The target was a DUF3710 domain-containing protein from Streptomyces.

Target sequence: MTRHEVRWQHAGDGYFDLDGLKIPASEGVRLLPIVGGASGAVVAVTAVRGRTAIQLQAFHVSAGRSWDSVRLELLARVRRNGGTAEEFIGRSGPGVQARVPVVTSEGANKVQDVRFVGLDGPGWLLRGTITGTGAVPGSTDAWSCGMFDEVAVKSTALVEPGSSAMELQWPPGEAR

Starting binder sequence: MDEEEEEELKEILIAIIQLFLLLNKKGFYVKVYEKFDDDNYLLVVEGYDPDGGTDYIYVYFKKN

Co-folded model of the target and the binder:
């Protein structure tokens, strides 16, 4: 049982409870759901503090799917879409620092600094996408790194092959 | 939060939704619009998954 799974079992006060994930709550942090499909299912959560955001997504994964393989796919996908990407070793392990073309609210193109982090667990993969001020190349952002390291992940008994996003409860639960 | 900070946050969120689509979909296009209710707004960035056969609308709530 990983540290993230143990934390899920014991995390209470000071966490937002999204069922599949429990997110540390701290001063100035806001959570925003990412809704997938027409069903309205929440498949990821974005935590924002100041001008830095980290999007957290977890997956049920089968054997053979790992952060190592996903990281290589990220490099290729970023580059194929006109961005640049480099591997690095950070506090949370190996990651990817990238610059990705995006569209603004007014329709203009800009290049966004992005840092991808990830972690394998038994039957699950946790991925963090960091952007904003905390993702500027060369920076170290204690809040986003700490968020990724301290999130709690629900243990899974899922035995079906394949990979699927863990669905999250929204709004956050009140239970301890 | 003042108006300038709110606009900066909006752009960061629009960017991170696009990053979500880049990572999770085999194809997407960007259509960004805002929908307001009482004290909240809703950003929509559209995407699709050809293997899943479903177009996705990504929606988030800003809680004031």
């Amino acid at each position: 049982m990983t540290r993230h799974e143990v934390r899920w079992q014991h995390a209470g006060d000071g966490y937002f409870d999204l069922d599949g994930l429990k997110i540390p709550a701290s001063e100035g942090v806001r959570l925003l759901p990412i809704v997938g499909g027409a069903s309205g299912a929440v498949v990821a959560v974005t935590a924002v503090r100041g001008r830095t955001a980290i999007q957290l997504q977890a997956f049920h994964v089968s054997a053979g799917r790992s952060w190592d393989s996903v990281r290589l796919e990220l490099l290729a996908r970023v580059r194929r879409n006109g961005g640049t990407a480099e591997e690095f070793i950070g506090r949370s392990g190996p990651g990817v620092q990238a610059r990705v073309p995006v569209v603004t609210s007014e329709g203009a193109n800009k290049v966004q600094d992005v840092r991808f982090v990830g972690l394998d667990g038994p039957g699950w993969l946790l991925r963090g996408t960091i952007t904003g001020t905390g993702a500027v190349p060369g920076s170290t952002d204690a809040w986003s790194c700490g968020m990724f390291d301290e999130v709690a992940v629900k243990s899974t008994a899922l035995v079906e092959p394949g990979s699927s996003a863990m669905e999250l409860q929204w709004p956050p639960g009140e239970a301890r | 939060m003042d108006e300038e900070e709110e606009e900066e946050l909006k752009e960061i969120l629009i960017a991170i939704i696009q990053l979500f689509l880049l990572l999770n979909k085999k194809g997407f296009y960007v259509k960004v619009y805002e929908k307001f209710d009482d004290d909240n707004y809703l950003l929509v960035v559209e995407g699709y998954d050809p293997d899943g056969g479903t177009d996705y609308i990504y929606v988030y709530f800003k809680k004031n």

Every structure and binding outcome described here was predicted by computation, and none was measured.

## Design 1: N24Q and K62Q

Together, N24Q and K62Q were predicted to impair binding severely. In the starting design, which served as the baseline, N24 hydrogen-bonded to target Q57 and R127, while K62 only grazed target R30. A longer amide may have fitted the polar site poorly, but the variant could not be placed reliably, and neither mutation could be singled out.

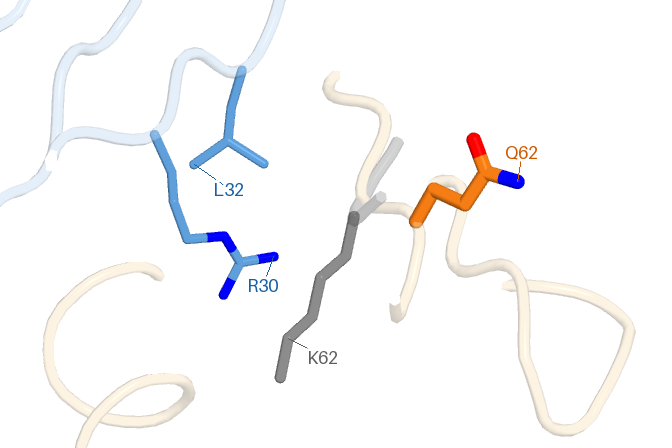
K62Q near target R30 and L32, with the variant laid onto the earlier pose, the old side chain gray, the new one orange and target residues blue. Throughout, dashed lines are the polar contacts of just the one model drawn; the text counts only contacts that most of the models share.

## Design 2: E11L and I14S

With E11L and I14S, predicted affinity decreased sharply. E11 had rested against target T104 and S105, hydrogen-bonding to both the backbone and side chain of the serine, which I14 also touched. Leucine cannot make those side-chain bonds and serine offers less packing surface, although no dependable pose emerged to test either explanation.

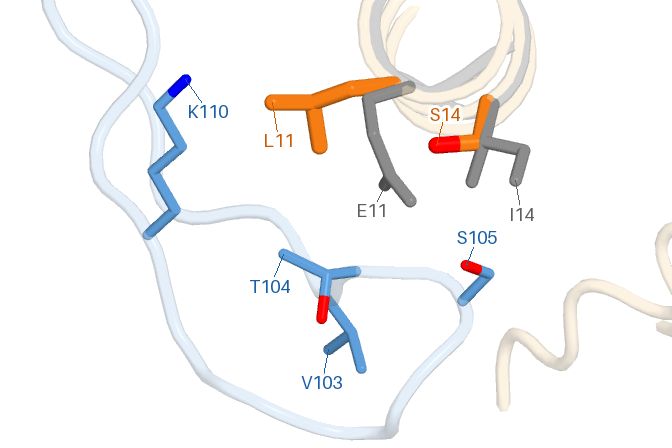
E11L and I14S with target V103, T104, S105 and K110.

## Design 3: E5D

E5D left predicted binding essentially unchanged and was not retained. Neither acidic residue made lasting contact with the target, which probably explains why the shorter side chain was tolerated.

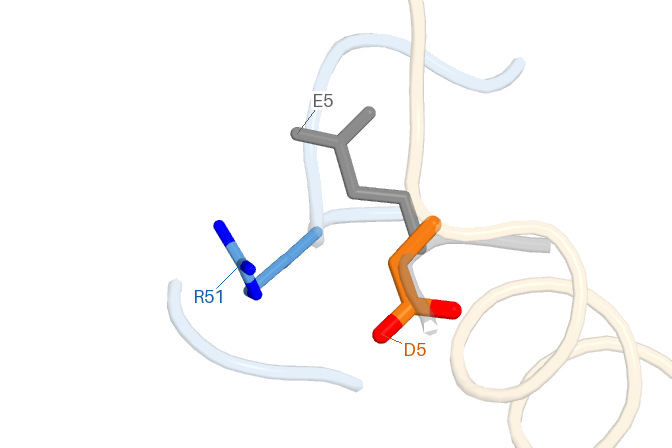
E5D with target R51.

## Design 4: E11R

E11R was expected to hurt binding. Arginine kept none of the glutamate's contacts with target T104 and S105. Binder F61 gained packing on target L32, but L19 lost target T131 and N24 lost its bond to target Q57. As in design 2, the result suggested that this target loop suits a hydrogen-bond acceptor such as a carboxylate.

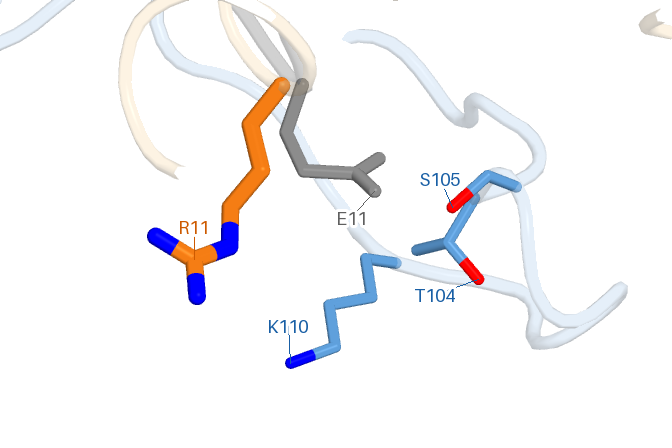
E11R with target T104, S105 and K110.

## Design 5: I17L and I57V

Predicted affinity increased with I17L and I57V, and this design became the baseline. The isoleucines had only brushed target I34 and V35, respectively, whereas both replacements packed against I34. Binder Y58 gained a backbone-to-backbone hydrogen bond with target V35, and F61 reached target R30. A closer fit along this target strand apparently outweighed the loss of bonds from N24 to target Q57 and from K25 to target R77.

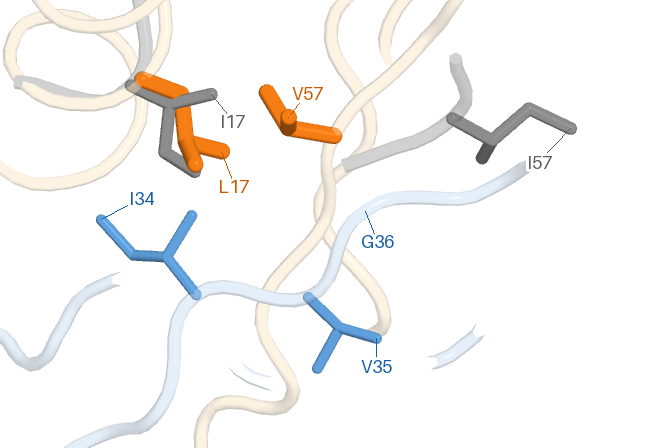
I57V and I17L with target I34, V35 and G36.

## Design 6: L17Q and K26M

The combination of L17Q and K26M was predicted to impair binding. Q17 merely skimmed target I34 and Q55, and M26 lost the lysine's marginal contact with target N81. Binder I16 gained target T129, but Y56, V57 and Y58 all lost interactions with the target stretch from I34 to G37. A polar group beside I34 may have loosened the adjoining strand, though K26M could have contributed.

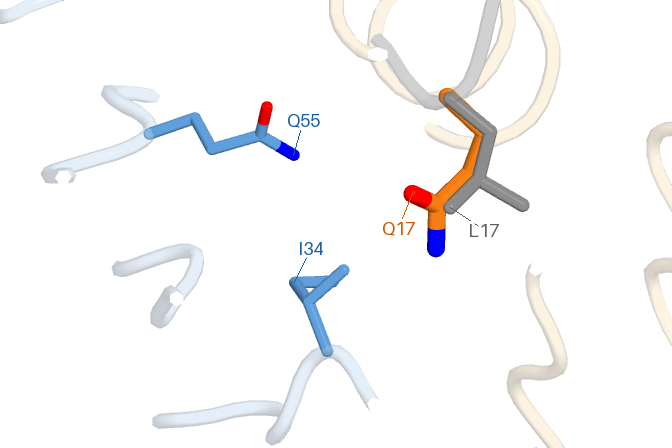
L17Q with target I34 and Q55.

## Design 7: K10E

K10E was expected to hurt binding substantially, and it yielded no trustworthy pose. K10 had made only glancing contact with target S105, so its contacts did not explain the effect. Reversing a charge on an already acidic helix may have been unfavorable.

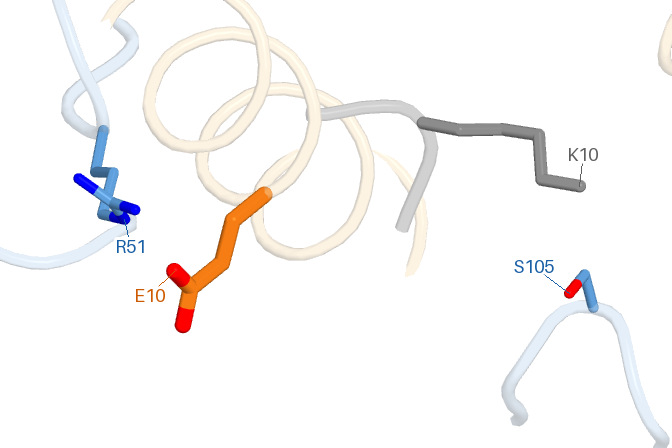
K10E with target R51 and S105, the variant laid onto the earlier pose.

## Design 8: L22Y and V57T

Introducing L22Y and V57T decreased predicted affinity. Tyrosine kept the leucine's packing on target R77 and N81 and added V78 and V100, but lacked its backbone hydrogen bond to R77. T57 exchanged packing on target I34 for a hydrogen bond to the target V35 backbone. The new contacts seemingly did not make up for those lost, although the two mutations were not separated.

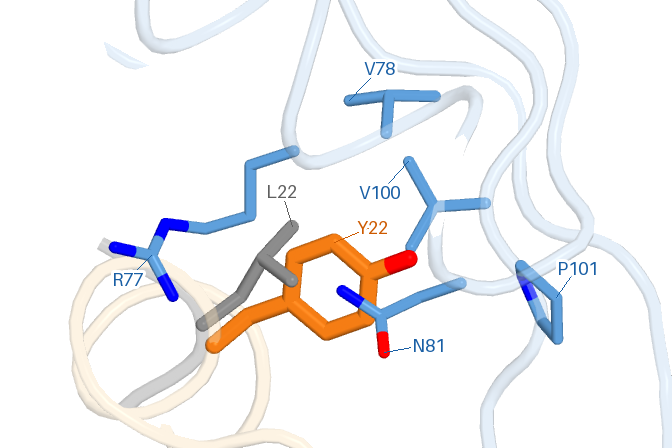
L22Y with target R77, V78, N81, V100 and P101.

## Design 9: L22V and K62E

A large decrease in predicted affinity followed L22V and K62E. V22 scarcely reached target R77 and N81, while E62 preserved the backbone hydrogen bond that K62 made to target R30 in this baseline. The visible loss was therefore at position 22, where valine is short and poorly suited to a helix, but the charge reversal could also have mattered.

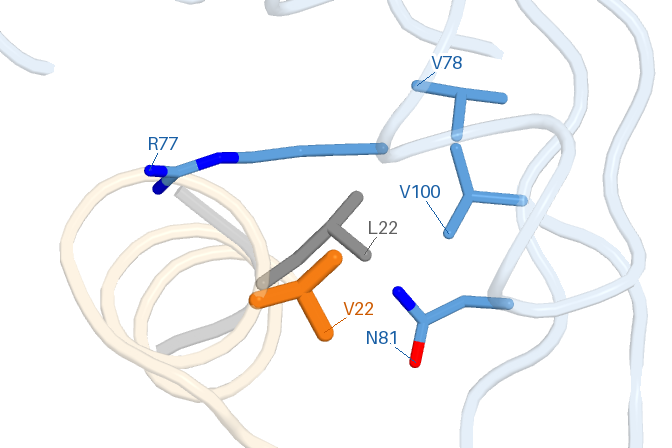
L22V with target R77, V78, N81 and V100.

## Design 10: V32S

V32S was predicted to impair binding markedly. The valine had made little contact with target S105, and serine made no stable contact at all. Elsewhere, binder L17 and V57 lost target I34, V59 lost target L32, and E7 approached the like-charged target E106. These distant changes suggested that V32 supported the binder's own fold.

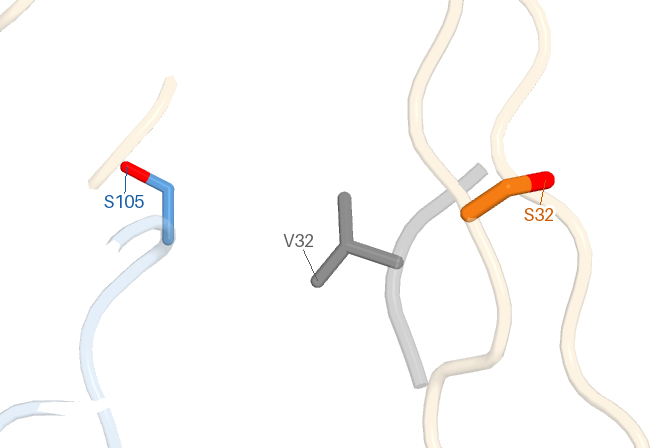
V32S with target S105.

## Design 11: K62R

On this baseline, K62R was expected to hurt binding greatly. The lysine had bonded to target R30 through its backbone, which arginine could in principle also do. The variant's placement was too uncertain to reveal why so conservative a mutation fared badly.

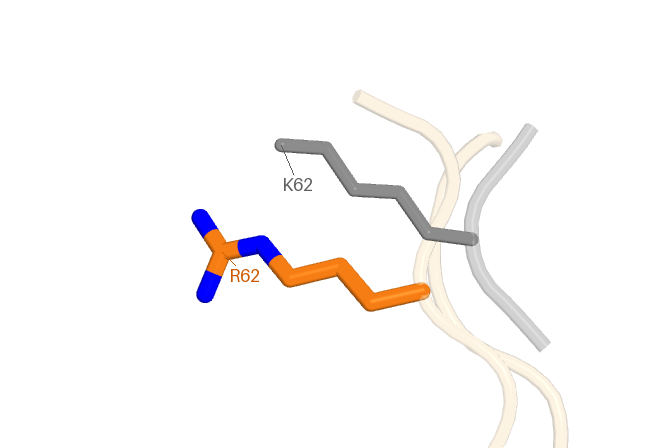
K62R, with no target residue close enough to be drawn.

## Design 12: F20N and V59I

Predicted affinity held about steady with F20N and V59I, so the baseline stood. F20 had packed on target V43, A44, Q55 and Q57; asparagine gave up the first two and hydrogen-bonded to both glutamines. I59 kept target L32 and added I34, while binder I16 and F61 gained target I54 and L32, respectively. These gains may have offset the loss of the aromatic ring.

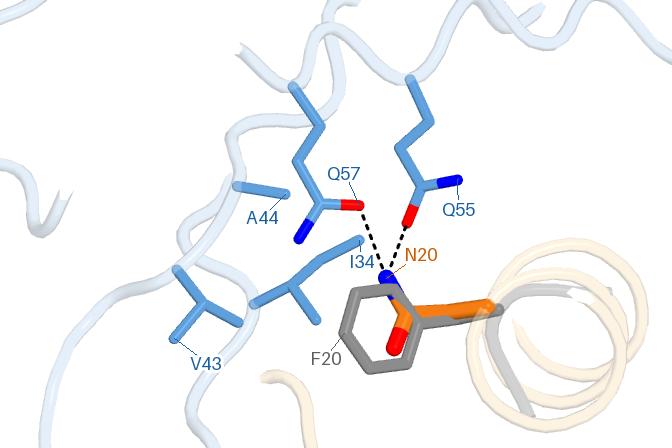
F20N with target I34, V43, A44, Q55 and Q57.

## Design 13: I16Q and L23A

The pair I16Q and L23A was predicted to improve binding and was carried into the new baseline. Q16 retained packing on target T46 and A53 and the backbone bond to target Q55, while adding hydrogen bonds to Q55, T131 and the T129 backbone. An amide plausibly satisfied these polar target groups as isoleucine could not. A23 largely gave up the leucine's packing on target L74, F116 and R127, yet neighboring N24 regained its bond to target Q57. Binder F61 shifted from target R30 to L32. Neither mutation was tested alone.

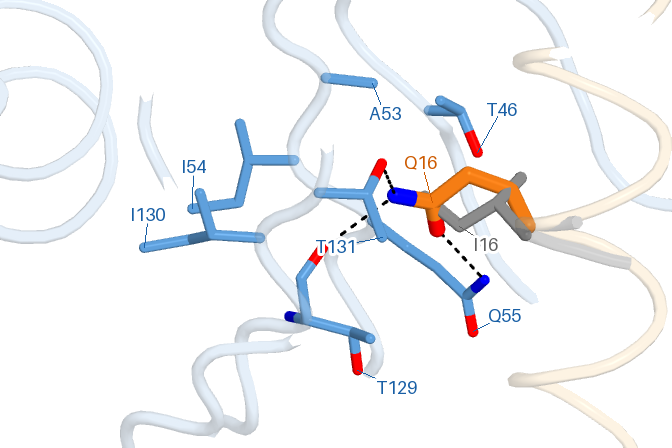
I16Q with target T46, A53, I54, Q55, T129, I130 and T131.

## Design 14: K62R

Repeated on the new baseline, K62R had no appreciable effect on predicted binding and was not kept. K62 now hardly touched target R30, whereas R62 made backbone hydrogen bonds to target R7 and R30 but brought its positive charge close to R7. Binder M1 also gained target R30, and Y56 bonded to the target G37 backbone. Attraction and repulsion may have cancelled, and the contrast with design 11 suggested a dependence on the surrounding sequence.

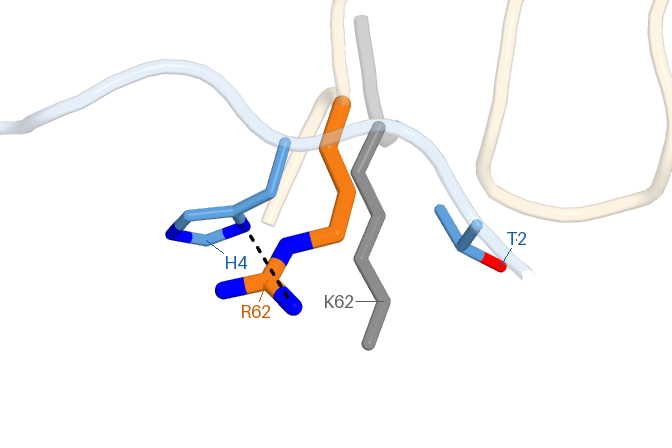
K62R with target T2 and H4.

## Design 15: I12T and Q18P

Predicted affinity fell steeply with I12T and Q18P. T12 still packed on target V48, but P18 lost the glutamine's packing on target V102 and V103 and its hydrogen bond to the V103 backbone. Binder E11 also lost its hold on target T104 and S105, while M1, L9 and A15 gained contacts elsewhere. Proline, which lacks a backbone amide hydrogen, probably distorted the helix, although a contribution from I12T could not be excluded.

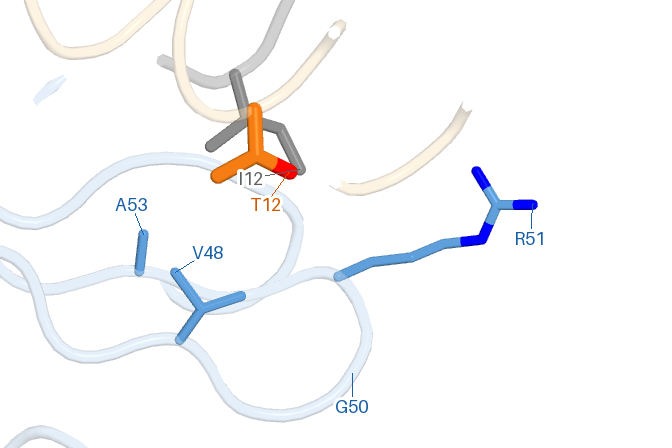
I12T with target V48, G50, R51 and A53.

## Design 16: K62P

K62P was expected to help binding and was adopted. In place of the lysine's faint contact with target R30, proline packed on target L32, which binder F61 relinquished. Y56 gained a hydrogen bond to the target G37 backbone. A compact nonpolar ring probably suited L32 better than a long polar side chain, and this loop had no helix for proline to disrupt.

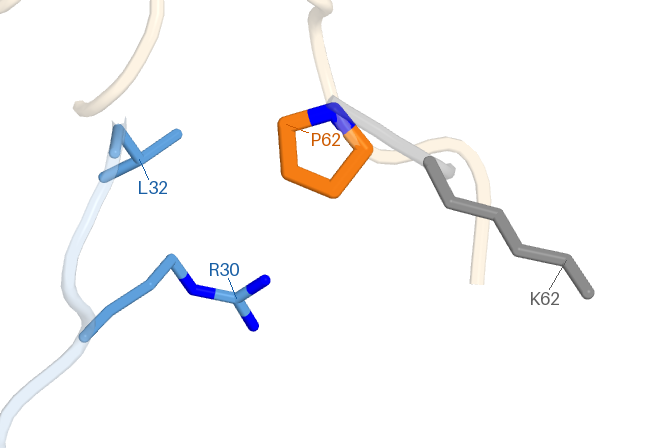
K62P with target R30 and L32.

## The best design and the target's preferences

Design 16 was the best overall, with a confidently modelled interface and far better predicted binding than the start. It combined I16Q, I17L, L23A, I57V and K62P.

Final binder sequence: MDEEEEEELKEILIAQLQLFLLANKKGFYVKVYEKFDDDNYLLVVEGYDPDGGTDYVYVYFPKN

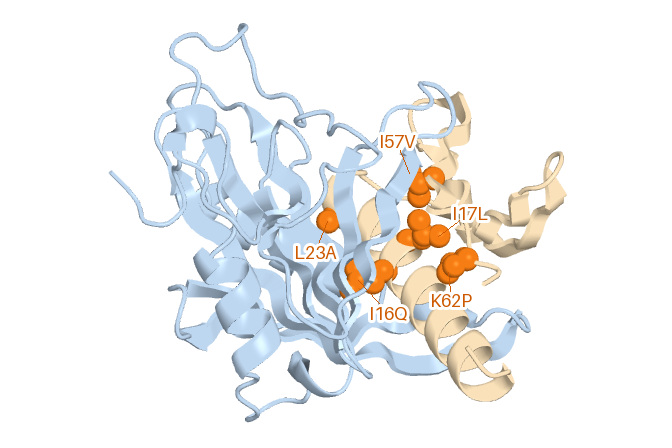
The final complex, with the target pale blue, the binder pale orange and side chains that differ from the start as orange spheres.

The predictions favored a binder helix with precisely placed polar groups: E11 at target S105, Q16 among target Q55, T129 and T131, Q18 at the target V103 backbone, and N24 at target Q57 and R127. Between these, L19 packed on target V100, V114 and T129, and L22 on target R77, N81 and V100. Position 20 accepted either a ring or, alongside V59I, an amide, and position 23 could be small alongside Q16.

Along the target's L32–G37 stretch, the predictions favored nonpolar side chains at binder positions 17, 57 and 59 against I34, backbone pairing through Y56 and Y58, and proline at position 62 against L32. They disfavored charge reversal at positions 10 and 11 and serine in place of V32. On the less direct evidence of paired mutations, they also argued against proline within the helix, polar residues at positions 17 and 57, and replacing L22 or N24.